# Shaping a nanobody against the anti-sigma F factor antagonist

Our target was the anti-sigma F factor antagonist of Bacillota, a small protein that helps regulate sporulation. The site was a largely helical surface, with nonpolar side chains lying among arginines and lysines, bordered by strands and loops.

The target sequence: MEIELKLVRKNLIVRLKGELDHHTASCFREEVEREFEKEIAQNLVLNLGELTFMDSSGLGVILGRYRRITEKGGKVVVTNMQPQVERLYSLSGLQKIIPHYRREEEALRNL

The starting binder, a 118-residue nanobody: EVQLVESGGGLVQAGGSLRLSCAASGSTDNLYNSRWYRQAPGKQRELVASIILNLYIDYVDSVKGRFTISRDNAENTLYLQMNSLKPEDTAVYYCWDRDGGLYGRSYWGQGTQVTVSS

Computed backbone of the complex, before any changes:
């Protein structure tokens, strides 16, 4: 799994490529935690545009980030989901608490 | 607006059980993120249990296997079943809920006292 990080004001943009599963979830968690420990980022924009696979471990780590970030008053959004990932996301119900957008720009306008 | 009211606290002997309830009223149709907190005298309020979407459930280590969080969406009521209670569980227990959506608000109940005697 490849992770790209970009800080835009108080928004940490995280772009994932490959798979988010039980093998890769801890790497994603650690990278995001490291950036938030710098106390600049408040919000997470999770771009899944190049994520081809996600399982229940991936959903769990996203929810774990949501809990940590919202405890500190931040917000979490997801963007660019491919259909197979979006289907899993919708079945989980996460869209009820973590909004999703087609593009990063749209997400940023809502932050 | 959402109002949260806890009930079910009381005095119980060690090893006993209590079931706490938190009834939500008002604009309750987006309450998908619920928690129980507790605060012992002289201590900071601590998270006890959380439930999101009736699926993602987490507990503080000291209560795992003894406490069970659940939510009845039809009754808009959050529960905490507390079994095998210990004197160190003595605290005021608070429910907490958050609106769904990006800019949702958080709400607190006023608390219910739980006292566990040895």

Residues are numbered sequentially along each chain, with no antibody numbering scheme. All the structures and outcomes you will meet came from computer prediction, and none was measured at the bench.

At the start, the binder's CDR1 rested Y32 on the target's K96 and I97. CDR2 gathered around the target's L63 and L94, with a salt bridge to R67, while CDR3 reached toward K75 and N110. Each variant was made from the best design so far and compared with it.

## The loops facing L63 and K96

We began with Y56V and Y103V together, and predicted engagement with the target was impaired. In CDR2, Y56 had rested on the target's L63. In CDR3, Y103 had lain against the target's K75 and hydrogen-bonded to the backbone of N110. Valine offers neither that reach nor a hydroxyl, but the variant had no reliable placement, and we could not separate the two mutations.

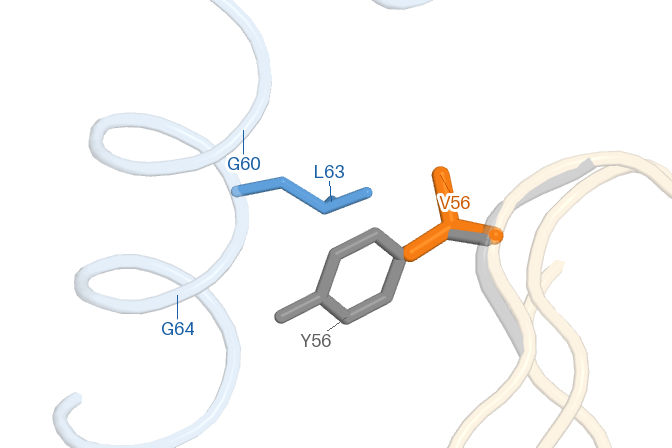
Y56V overlaid on the earlier pose near G60, L63 and G64, with the old side chain gray, the new one orange and target residues blue. Only one of the repeated predictions is pictured each time, with dashes for its possible hydrogen bonds; the description keeps to bonds found in a majority of the models.

With Y32L, computed binding came out weaker than for the starting design. The tyrosine had covered the target's K96 and I97, and with leucine the complex became uncertain. In this background, the broad ring may have supplied needed surface.

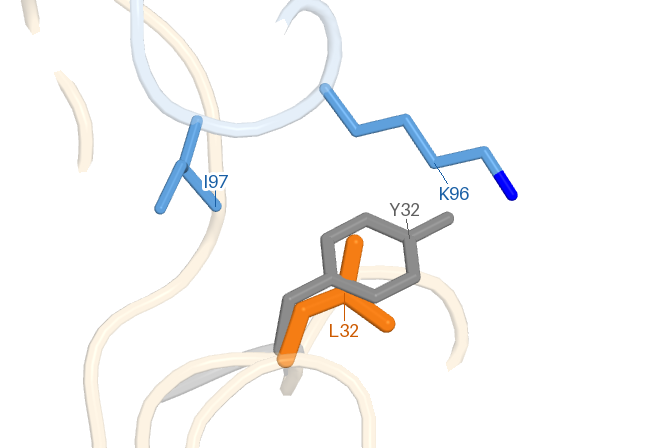
Y32L beside the target's K96 and I97.

Next came Y56R with G100Q, and the starting design remained the better predicted binder. Y56 had sat on the target's L63, and G100 in CDR3 had only brushed K96. No convincing complex emerged. Arginine might suit a leucine neighbor poorly, or glutamine might restrict the loop.

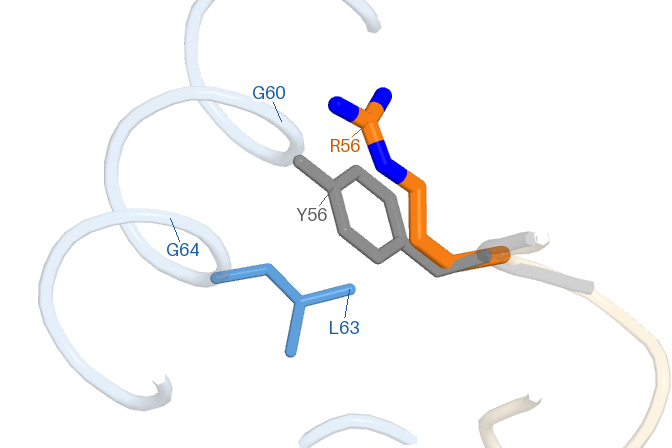
Y56R overlaid on the earlier pose near the target's G60, L63 and G64.

Once D99P was made in CDR3, the binder was predicted to grip far more tightly. Now, neither the aspartate nor the proline kept a steady contact with the target. The gains appeared elsewhere: the binder's R35 and framework residue L47 settled against the target's R67, and R35 hydrogen-bonded to T70. Proline restricts the backbone, so it may have steadied a useful loop shape. This became the best design so far.

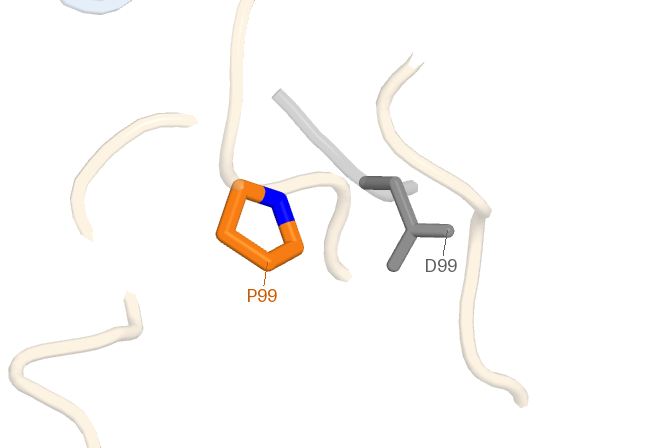
D99P, with no target residue close enough to be drawn.

## Around the R67 helix

For I52Y, in CDR2, the predicted binding outlook was strongly negative. Isoleucine had nestled among the target's L63, Y66 and R67, and the variant could not be placed with confidence. The larger ring probably crowded that space.

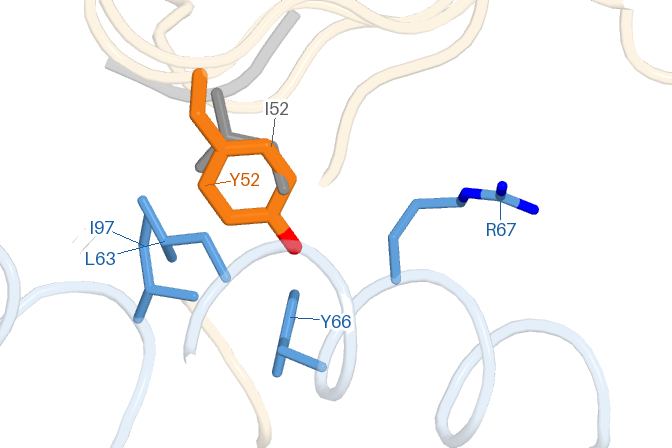
I52Y overlaid on the earlier pose among the target's L63, Y66, R67 and I97.

When CDR1 took on Y32A and S34Q, predicted engagement was badly impaired. Y32 had leaned on the target's K96 and I97, whereas S34 had no lasting contact. Alanine would leave little to cover those residues, though without a dependable structure we could not rule out the glutamine as the cause.

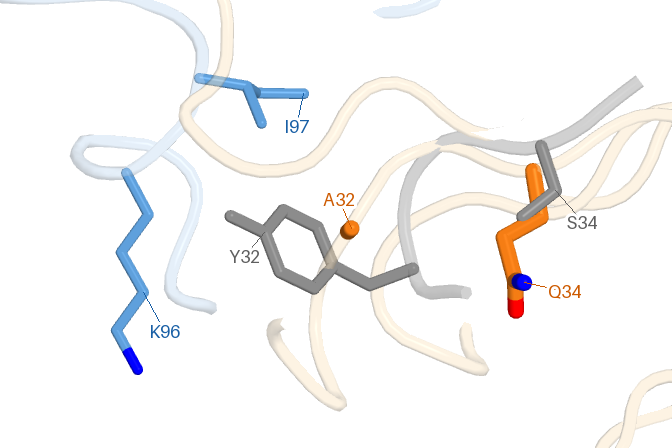
Y32A and S34Q with the target's K96 and I97.

With L55Q and D58E, both in CDR2, computed binding came out much weaker. L55 had touched the target's L59 and L63, and D58 had formed the salt bridge with R67. The binding mode became unclear. A polar amide between leucines could have been costly, as could an acid that kept its charge but changed its reach.

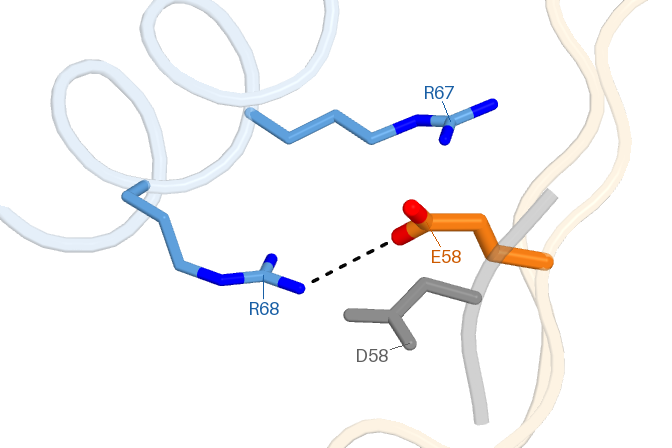
D58E near the target's R67 and R68.

R35L, in CDR1, matched the best design so far in predicted binding. Leucine still lay against the target's R67 but gave up the hydrogen bond to T70. Around it, the binder's N33 and S50 gained hydrogen bonds to R67, L47 lost touch with that arginine, and D58 switched its salt bridge to the target's R68. These exchanges seem to have balanced out, and R35 stayed.

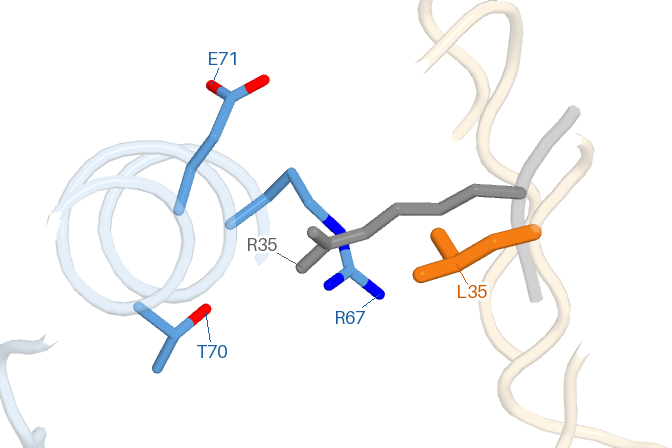
R35L beside the target's R67, T70 and E71.

Once L55S was made, the expected grip was far looser. Leucine had met the target's L59 and L63, and serine left no trustworthy arrangement. This time position 55 had changed alone, suggesting that those two leucines need a sizeable nonpolar partner.

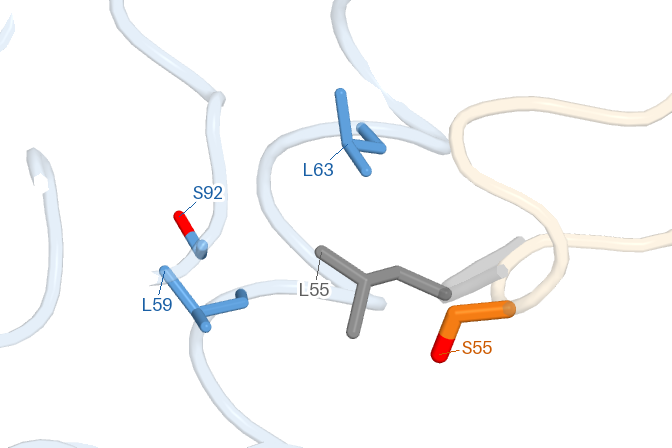
L55S overlaid on the earlier pose near the target's L59, L63 and S92.

For S50N, in CDR2, the computed outlook was strongly negative. Asparagine touched the target's R67 just as serine had. But the binder's N33 lost its hydrogen bond to the target's Y66, and R35 let go of both R67 and T70. Perhaps the extra bulk displaced its neighbors.

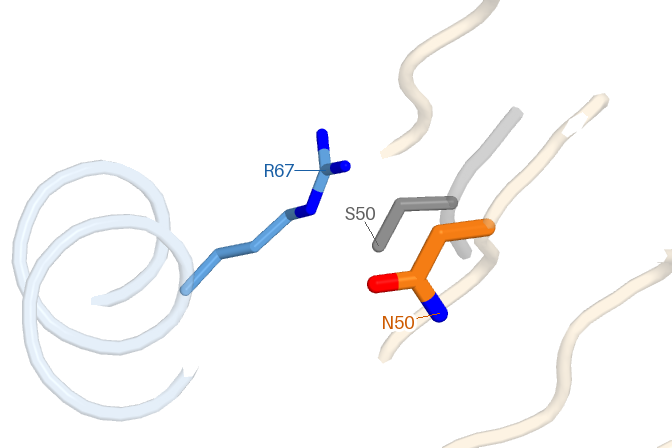
S50N against the target's R67.

When the binder took on Y56I, predicted engagement fell sharply. The tyrosine had by now been spanning the target's L63, G64 and R67, and isoleucine gave no credible complex. A glycine leaves the helix surface open, which plausibly suits a flat ring better than a branched side chain.

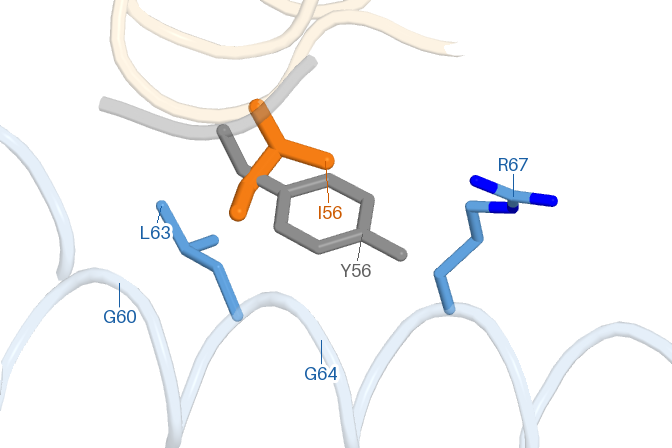
Y56I near the target's G60, L63, G64 and R67.

## The edge at K75 and N110

With Y103F, computed binding came out much weaker. Phenylalanine lay against the target's K75, but the tyrosine's hydrogen bond to the N110 backbone was gone. Since the two residues differ only by a hydroxyl, that bond was probably an important anchor for CDR3.

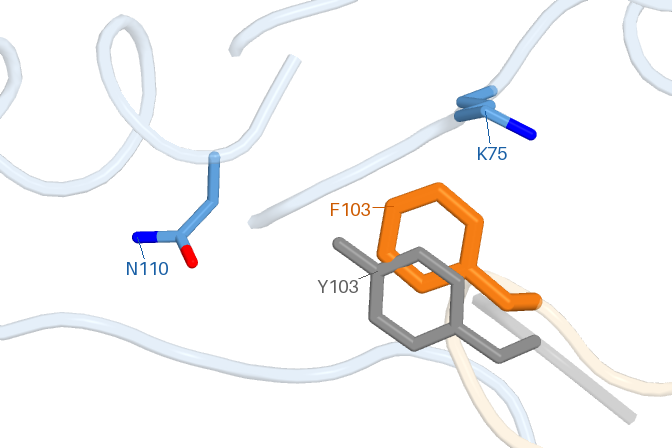
Y103F between the target's K75 and N110.

## The surface from L59 to I97

Y32L together with L55I outperformed the best design so far in predicted binding. I55 kept the contacts with the target's L59 and L63, while L32 held K96 but no longer reached I97. Elsewhere, the binder's D29 gained a salt bridge to K96, G101 made a backbone-to-backbone hydrogen bond with I97, and L102 came against N110. The binder lost its hydrogen bonds from N33 to Y66 and from R35 to T70, along with the L47 contact on R67.

Remember that Y32L alone had weakened predicted binding in the starting design. Here it had both P99 and I55 for company, so its effect may depend on context, and neither new mutation could take sole credit. Both were carried forward.

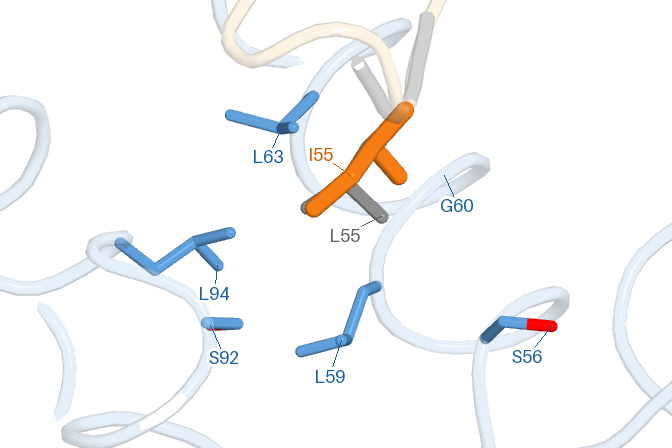
L55I near the target's L59, L63, S92 and L94.

Once I55S and Y56E were made, the modelled grip was far looser. S55 merely grazed the target's L63 and no longer met L59. E56 kept L63 but lost the tyrosine's contacts with G64 and R67, including a hydrogen bond to R67, and the binder's I52 left the target's I97. Notice that no salt bridge formed between the new acid and R67. Lost packing at either position could explain the drop.

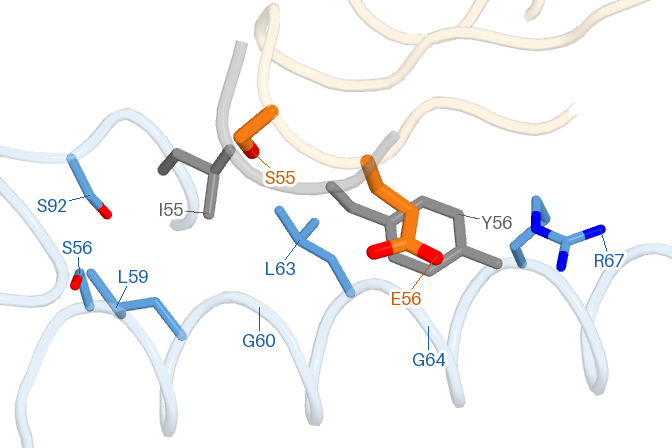
Y56E and I55S facing the target's L59, L63, G64 and R67.

For Y56T, the predicted outlook was strongly negative. Where tyrosine had covered the target's L63, G64 and R67, threonine only skimmed G60 and L63, and the neighboring I55 came away from the target's L59. A hydroxyl on so short a side chain apparently could not replace the ring's reach.

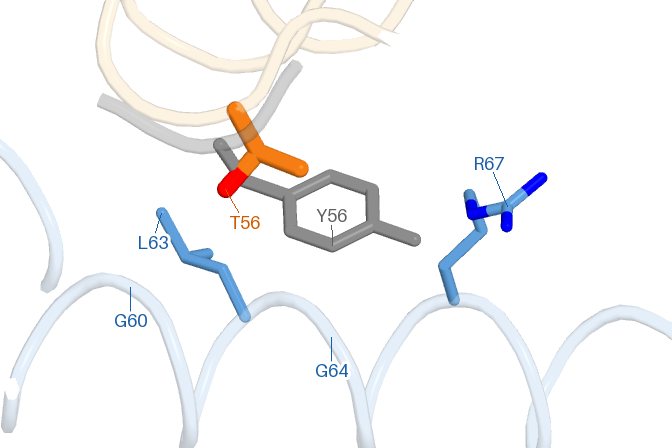
Y56T near the target's G60, L63, G64 and R67.

When CDR2 took on L53P and D58I, predicted engagement was severely impaired. L53 had fitted against the target's G93, L94 and I97, and D58 had paired with R67. The variant found no well-defined position. Proline may have distorted the loop, and isoleucine cannot form a salt bridge, but their shares remained unknown.

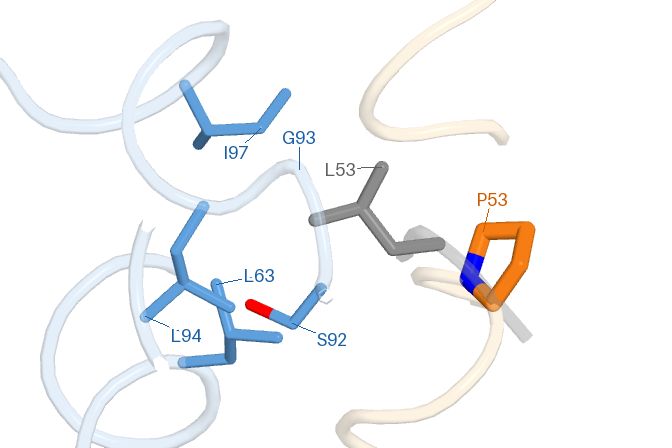
L53P overlaid on the earlier pose near the target's G93, L94 and I97.

With L32Y and Y56F, computed binding came out much weaker, and the complex was too uncertain to read. L32 had rested on the target's K96, and Y56 had spanned L63, G64 and R67 while hydrogen-bonding to R67. Losing the hydroxyl at 56 may have mattered, or the restored tyrosine at 32 may no longer have fitted.

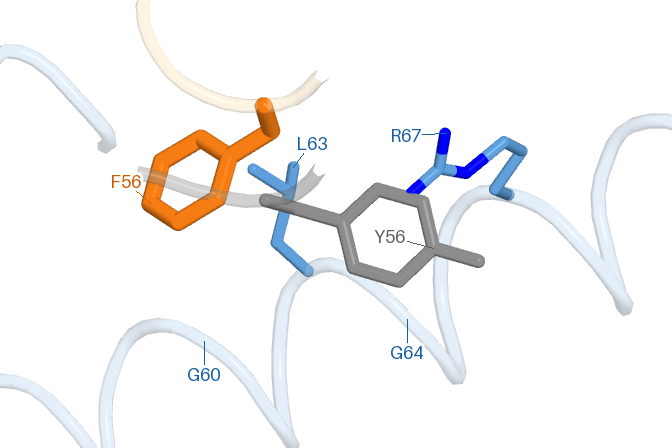
Y56F beside the target's G60, L63, G64 and R67.

## The whole interface

The best design overall carried Y32L, L55I and D99P. It was predicted to bind far better than the start, although its modelled interface was only moderately confident.

Its sequence: EVQLVESGGGLVQAGGSLRLSCAASGSTDNLLNSRWYRQAPGKQRELVASIILNIYIDYVDSVKGRFTISRDNAENTLYLQMNSLKPEDTAVYYCWDRPGGLYGRSYWGQGTQVTVSS

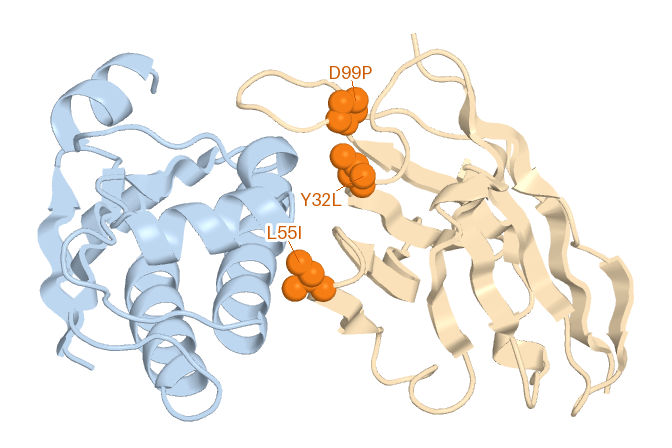
The final complex, with the target pale blue, the binder pale orange and side chains that differ from the start as orange spheres.

So what did this target want? The predictions favored a nonpolar CDR2 surface: I52 against the target's L63 and I97, L53 against G93, L94 and I97, and isoleucine or leucine at 55 against L59 and L63. They favored tyrosine at 56, lying across the helix and hydrogen-bonding to R67, and at 103, reaching the N110 backbone beside L102.

Around that core, the binder's D58 and D29 met the target's R67 and K96 with opposite charges, and R35 ended up paired with E71, though leucine had been tolerated at 35 earlier. Proline was favored at 99 without steadily touching the target, and leucine at 32 only in combination with other mutations.

The predictions argued against added bulk at binder positions 50 and 52, a small polar residue at 55, short branched replacements for Y56, and removing the hydroxyl from Y103.